Interviewer: The target is an antibiotic biosynthesis monooxygenase from Actinomycetota.

Its sequence: MDAGQAFGFLVTLEAIPGRQHDVIEFLKKARQLVEAEHGTRTWYAFRSGSTTFGIFDTFDTADDRGVHLHGEVRAALEEFGDELFSAPPVITPVEVLGSKPRT

The starting minibinder: DRIATQIFGVRFILKANLKGLEEGLDYAKETGNPNYKAYVPNRREYMLNTKKELEVLEKYSESAELRQLAKEAIEKIDALLKKIQ

Structure prediction before any mutation:
Amino acid sequence: MDAGQAFGFLVTLEAIPGRQHDVIEFLKKARQLVEAEHGTRTWYAFRSGSTTFGIFDTFDTADDRGVHLHGEVRAALEEFGDELFSAPPVITPVEVLGSKPRT
Amino acid sequence: DRIATQIFGVRFILKANLKGLEEGLDYAKETGNPNYKAYVPNRREYMLNTKKELEVLEKYSESAELRQLAKEAIEKIDALLKKIQ
Repeated sequence: MDAGQAFGFLVTLEAIPGRQHDVIEFLKKARQLVEAEHGTRTWYAFRSGSTTFGIFDTFDTADDRGVHLHGEVRAALEEFGDELFSAPPVITPVEVLGSKPRT
Repeated sequence: DRIATQIFGVRFILKANLKGLEEGLDYAKETGNPNYKAYVPNRREYMLNTKKELEVLEKYSESAELRQLAKEAIEKIDALLKKIQ
């Protein structure tokens, strides 16, 4: 019944003007950290405006989402956030209502 | 500047990577996450390899700041290796 229900985060990141390239490089490093997280099902970093970026990621369970929330990407956001972002990152828990996986 | 790049890299290791590794493992252990046992050997191997690289910086870097950061990261790794036994 709950096979299509998954857990996720939507993270909103607003770059300090002029630091956009640094945010891109930070997200590339974060991608490398998350590759070792077995409980993170999918992970997308994206840019949606000149200074507006985000992360969307999914997990099979709330427990794995909790591990991610306490993990390396979160620690990186806390340590480097004031250098990169004009506002604190906004982390919103989401329920995934549907997806189209590629096999 | 090469020294500044290296300092940033060690800050990232110490303040993000190792800190988050510890906190994520603690959370997984405390909550009974079924992936916990899979995380521990991989993280030990990572830390041992990272320690070897940091030792080169601690011993040979011209920068006192970089040597001190490398020392701090090595000490954190040593503490974590004992903790996750």

Designer: Every structure and binding outcome here comes from computation, not measurement.

Interviewer: What happens with tryptophan in place of the binder's Phe12, which rests against target Lys29, Leu33, Ala76 and Phe80?

Designer: The variant is predicted to bind far more tightly and becomes the parent sequence for further changes. Tryptophan keeps those contacts and adds target Phe26, though binder Asn17 loses its hydrogen bond to target Glu72. The larger ring probably covers this mostly nonpolar patch better.

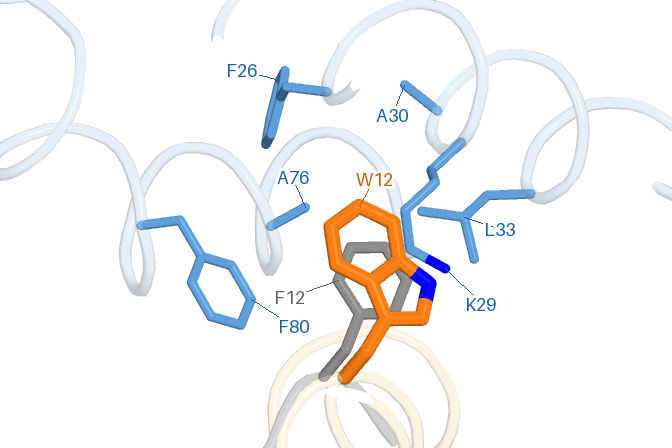
Tryptophan (orange) in place of Phe12 (gray), with target residues including Phe26, Leu33 and Phe80 in blue. The close-ups each come from a single predicted structure, whose polar contacts are dashed; a bond that most other predictions lack is treated as absent in the text.

Interviewer: What about leucine in place of Asn17, with tyrosine in place of Lys19? Asn17 grazes target Leu33 and Glu72, while Lys19 lies by target Arg74 and Ala75 and pairs with Glu78.

Designer: That is a poorer predicted binder. Leucine settles against target Leu33, but tyrosine finds no lasting partner. The lost salt bridge may be responsible, although the two effects cannot be separated.

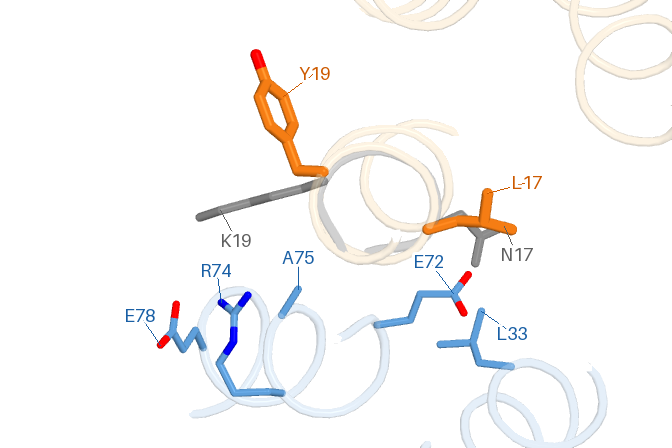
Leucine in place of Asn17 and tyrosine in place of Lys19, with target Leu33, Arg74 and Glu78.

Interviewer: And asparagine in place of Arg43, which forms a salt bridge with target Glu72?

Designer: By the model, binding becomes much less likely. Asparagine only brushes target Ala36, apparently offering too little in exchange for the charge pair.

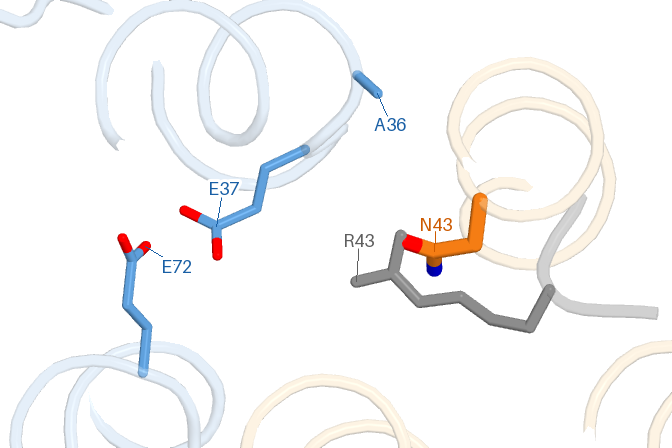
Asparagine in place of Arg43, with target Ala36, Glu37 and Glu72.

Interviewer: Binder Ala16 sits against target Ala76. How does glutamine fare in its place?

Designer: It is predicted to bind far more weakly. No reliable bound arrangement emerges, so crowding by the longer, polar side chain is only a guess.

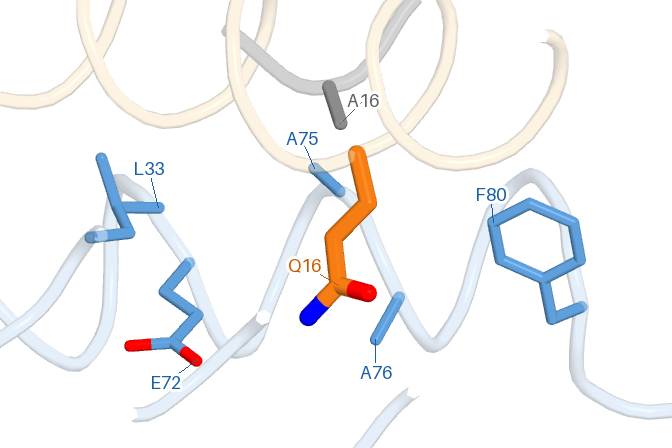
Glutamine in place of Ala16, with target Glu72, Ala76 and Phe80.

Interviewer: What about leucine in place of Glu23, the salt-bridge partner of target Arg74?

Designer: Predicted binding weakens sharply. Leucine just skims target Arg74's neighbor on the surface, His70, and the bridge from binder Lys19 to target Glu78 also disappears. This charged area seems poorly suited to a nonpolar side chain.

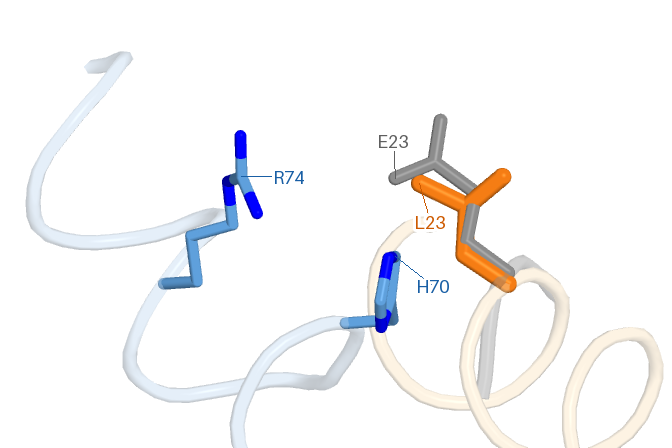
Leucine in place of Glu23, with target His70 and Arg74.

Interviewer: Take histidine in place of Leu21 and lysine in place of Thr31. The originals lightly touch target Glu72 and Asp63, respectively.

Designer: Together they make a much poorer predicted binder. Histidine lies against Glu72, and lysine still hardly meets Asp63. Those contacts do not explain the drop.

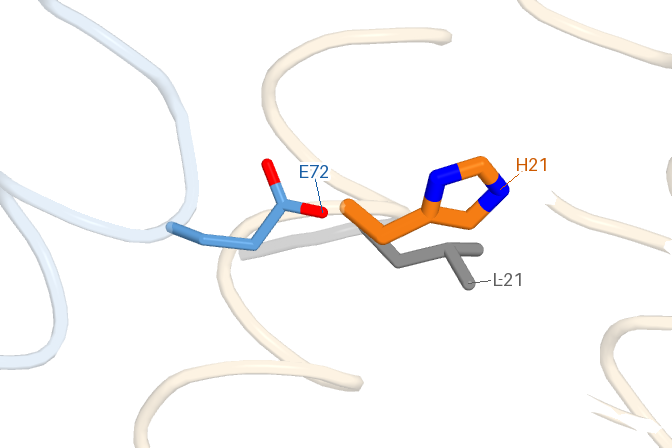
Histidine in place of Leu21, with target Glu72.

Interviewer: And histidine in place of both Tyr27 and Asn35? Tyr27 covers target Gly66, Val67 and His70, while Asn35 touches target His38 and hydrogen-bonds to Asp64.

Designer: This variant is far less likely to bind, by the model. Binder His35 keeps its partners and adds target Gly39, but His27 loses target Gly66. The smaller ring at 27 is a plausible cause, though either change could matter.

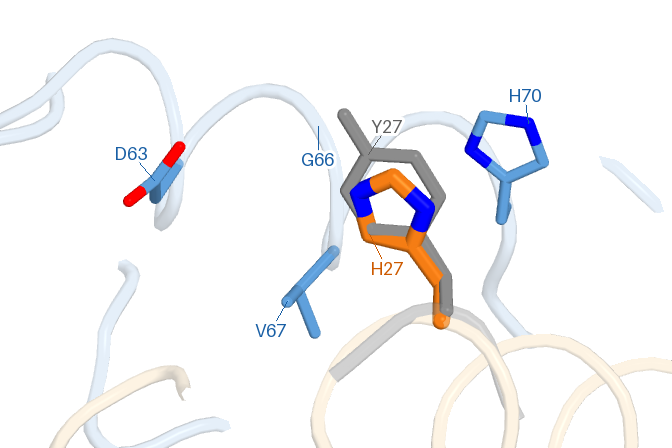
Histidine in place of Tyr27, with target Gly66, Val67 and His70.

Interviewer: Returning to the partner of target Glu72, what does valine in place of Arg43 do?

Designer: It is predicted to bind much more weakly, and the model cannot place the binder with confidence. Valine cannot form the salt bridge and may be too short to compensate elsewhere.

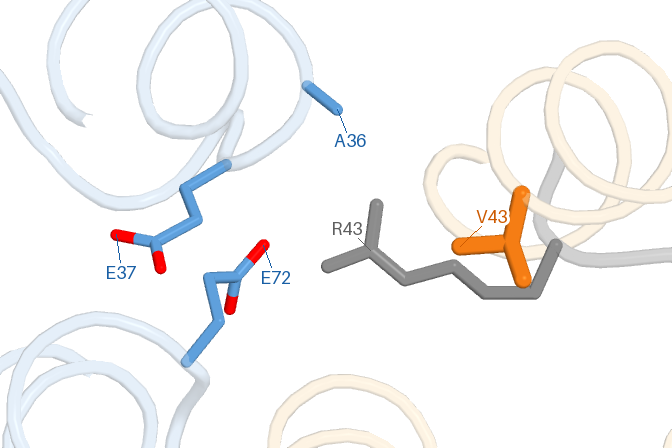
Valine in place of Arg43, with target Ala36, Glu37 and Glu72.

Interviewer: What if the only change is lysine in place of Thr31, which scarcely reaches target Asp63?

Designer: Predicted binding is about the same, and the parent sequence stays. Lysine is just as marginal a contact. This suggests that histidine at binder position 21 drove the earlier pair's decline.

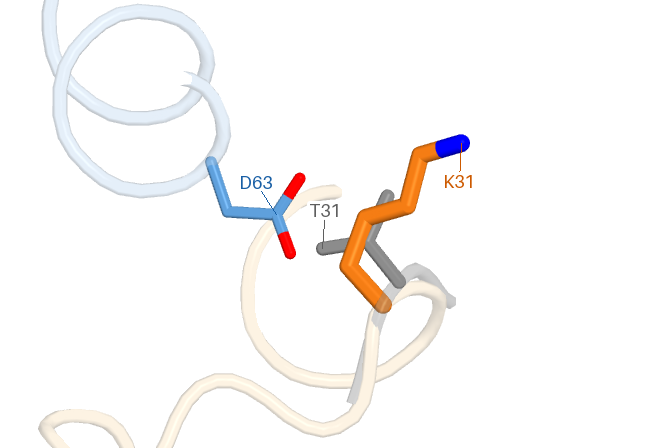
Lysine in place of Thr31, with target Asp63.

Interviewer: How about phenylalanine in place of Arg43, again at the bridge to target Glu72?

Designer: It is a better predicted binder and becomes the parent sequence, retaining Trp12. The ring lies across target Leu33, Ala36 and Glu37, while binder Phe8 trades target Lys29 for Asp22 and Glu25. The bridge appears dispensable when a side chain supplies enough packing, which asparagine and valine presumably cannot.

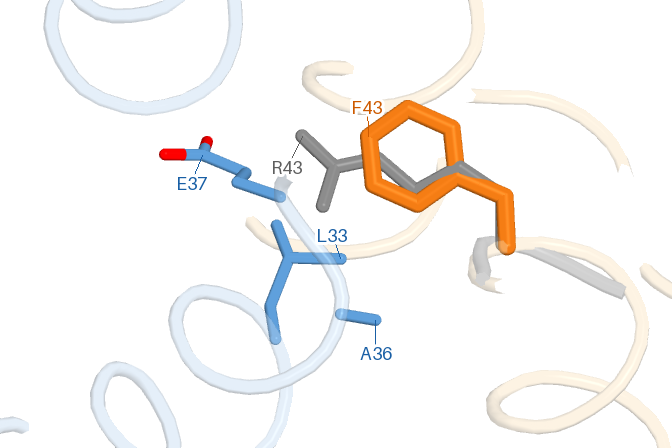
Phenylalanine in place of Arg43, with target Leu33, Ala36 and Glu37 and the old binder overlaid on the new pose.

Interviewer: Binder Arg11 pairs with target Glu79 and Glu83 and leans on Phe80. What follows from lysine in its place?

Designer: The variant is predicted to bind more weakly. Lysine keeps the charge but loses both bridges and only grazes Phe80. Arginine's reach and broad, flat tip probably matter here.

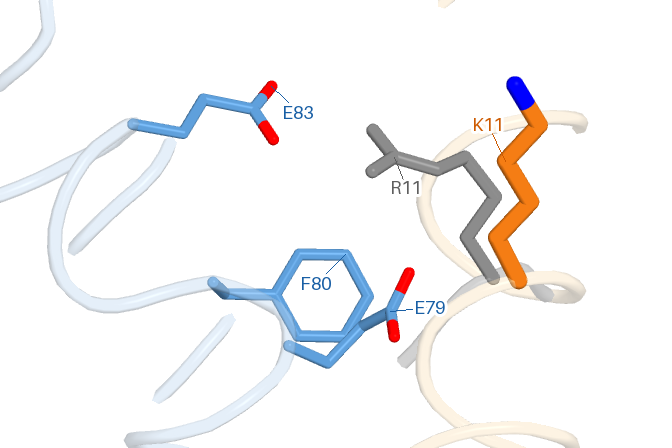
Lysine in place of Arg11, with target Glu79, Phe80 and Glu83.

Interviewer: Consider glutamine in place of Gly9, with leucine in place of Trp12. Gly9 brushes target Glu25 and Lys29, and Trp12 contacts target Phe26, Lys29, Ala76 and Phe80.

Designer: The pair is more likely to bind, by the model, and both enter the parent sequence. Glutamine lies along Glu25 and Lys29, hydrogen-bonding to Glu25. Leucine exchanges Ala76 for Glu25 and keeps the rest, though binder Arg11 loses its bridge to target Glu79. Glutamine may fill empty space while leucine preserves nonpolar packing, but neither can take sole credit.

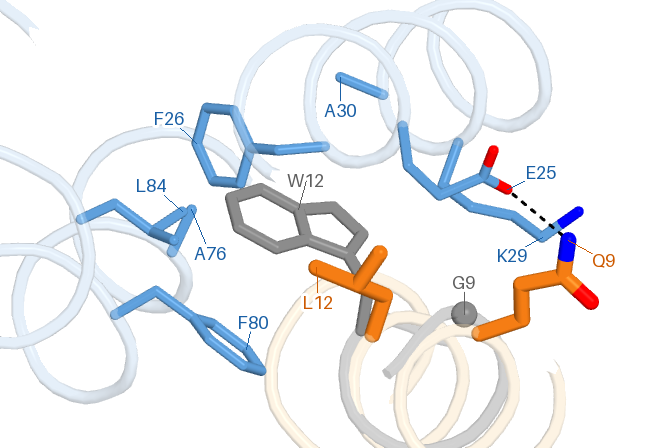
Glutamine in place of Gly9 and leucine in place of Trp12, with target Glu25, Phe26, Lys29 and Phe80.

Interviewer: What about arginine in place of Phe8 and tryptophan in place of Glu23? Phe8 meets target Asp22, Glu25, Phe80 and Leu84, and Glu23 now sits near the target's similarly charged Glu78.

Designer: That is a far poorer predicted binder. Its position shifts, and although tryptophan reaches target Arg74 and Glu78, arginine holds no stable contact. Binder Gln9 and Leu12 also lose target Glu25. Removing the Phe8 ring may dislodge this end of the helix, though tryptophan could contribute.

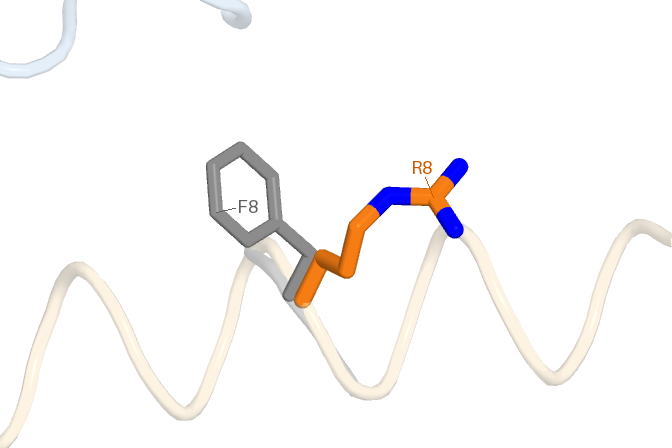
Arginine in place of Phe8, with the old binder overlaid on the new pose and no target residue near enough to draw.

Interviewer: And glycine in place of Asn42, which rests on target Ala36?

Designer: Expected binding hardly moves, so the change is not kept. Contact with Ala36 fades, while binder Arg11 regains its bridge to target Glu79. The asparagine side chain seems to contribute little.

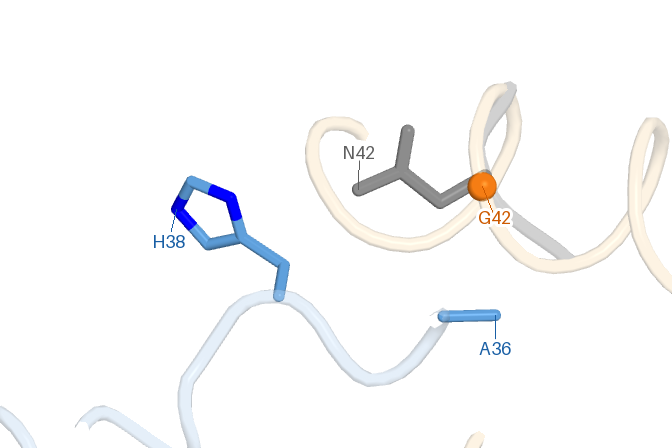
Glycine in place of Asn42, with target Ala36 and His38.

Interviewer: What does asparagine in place of Tyr27 do, against target Gly66, Val67 and His70?

Designer: Binding is much less likely, by the model, with no trustworthy complex to inspect. Alongside the histidine variant, this suggests that the surface needs a broad ring.

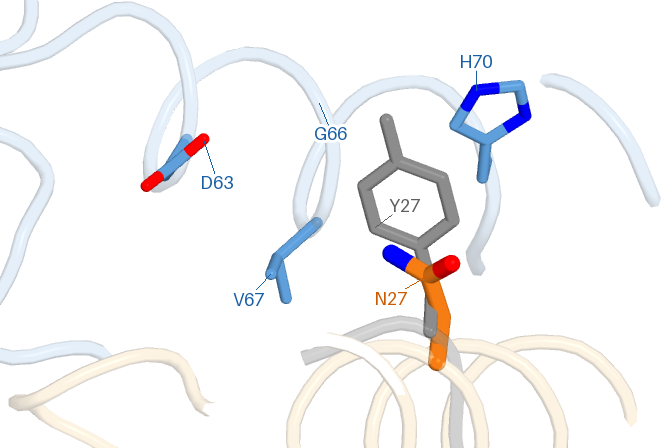
Asparagine in place of Tyr27, with target Gly66, Val67 and His70.

Interviewer: How about valine in place of Ala16, with tyrosine in place of Ala38? Ala16 touches target Ala76 and Phe80, and Ala38 touches target His38.

Designer: The variant is predicted to bind about equally well, leaving the parent sequence unchanged. Both positions keep their partners, and valine adds target Glu72. Position 16 seems to tolerate a compact nonpolar group, at least in this pairing.

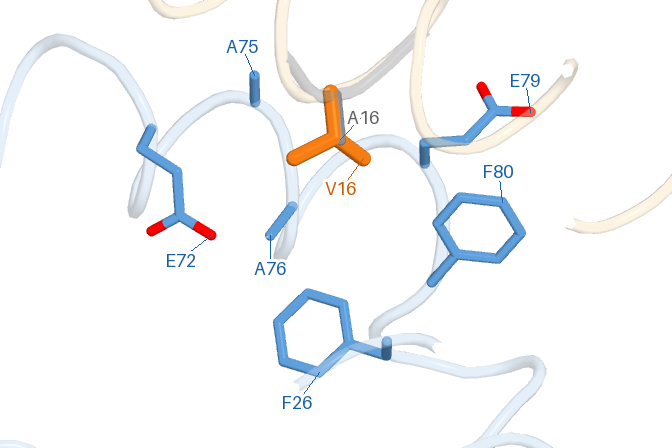
Valine in place of Ala16, with target Glu72, Ala76 and Phe80.

Interviewer: Which variant is best overall?

Designer: The one with glutamine in place of Gly9, leucine in place of Phe12 and phenylalanine in place of Arg43. It is predicted to bind far more tightly than the start, with a confidently modelled interface.

Its sequence: DRIATQIFQVRLILKANLKGLEEGLDYAKETGNPNYKAYVPNFREYMLNTKKELEVLEKYSESAELRQLAKEAIEKIDALLKKIQ

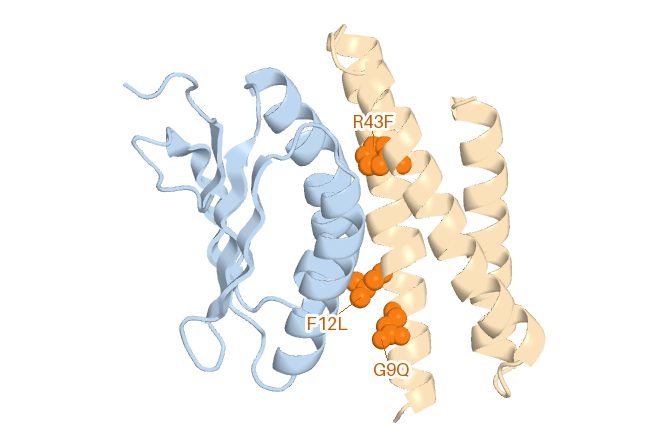
The final complex, with the target pale blue, the binder pale orange and side chains that differ from the start as orange spheres.

Interviewer: What does this target want from a binder?

Designer: The predictions favor nonpolar packing edged by polar contacts. On the binder's first helix, that means Phe8, a sizable hydrophobic residue at 12 and a compact one at 16, all around target Phe80. Leu12 does well paired with Gln9, which hydrogen-bonds to target Glu25. Binder Arg11 and Lys19 supply positive partners for target Glu83 and Glu78. Aromatic rings are favored at binder position 27, over target Gly66, Val67 and His70, and at 43, over target Leu33, Ala36 and Glu37.

They disfavor short side chains at binder positions 27 and 43, glutamine at 16, leucine at 23 and lysine at 11. Giving up a salt bridge is favored only at 43, where a ring brings substantial packing in return.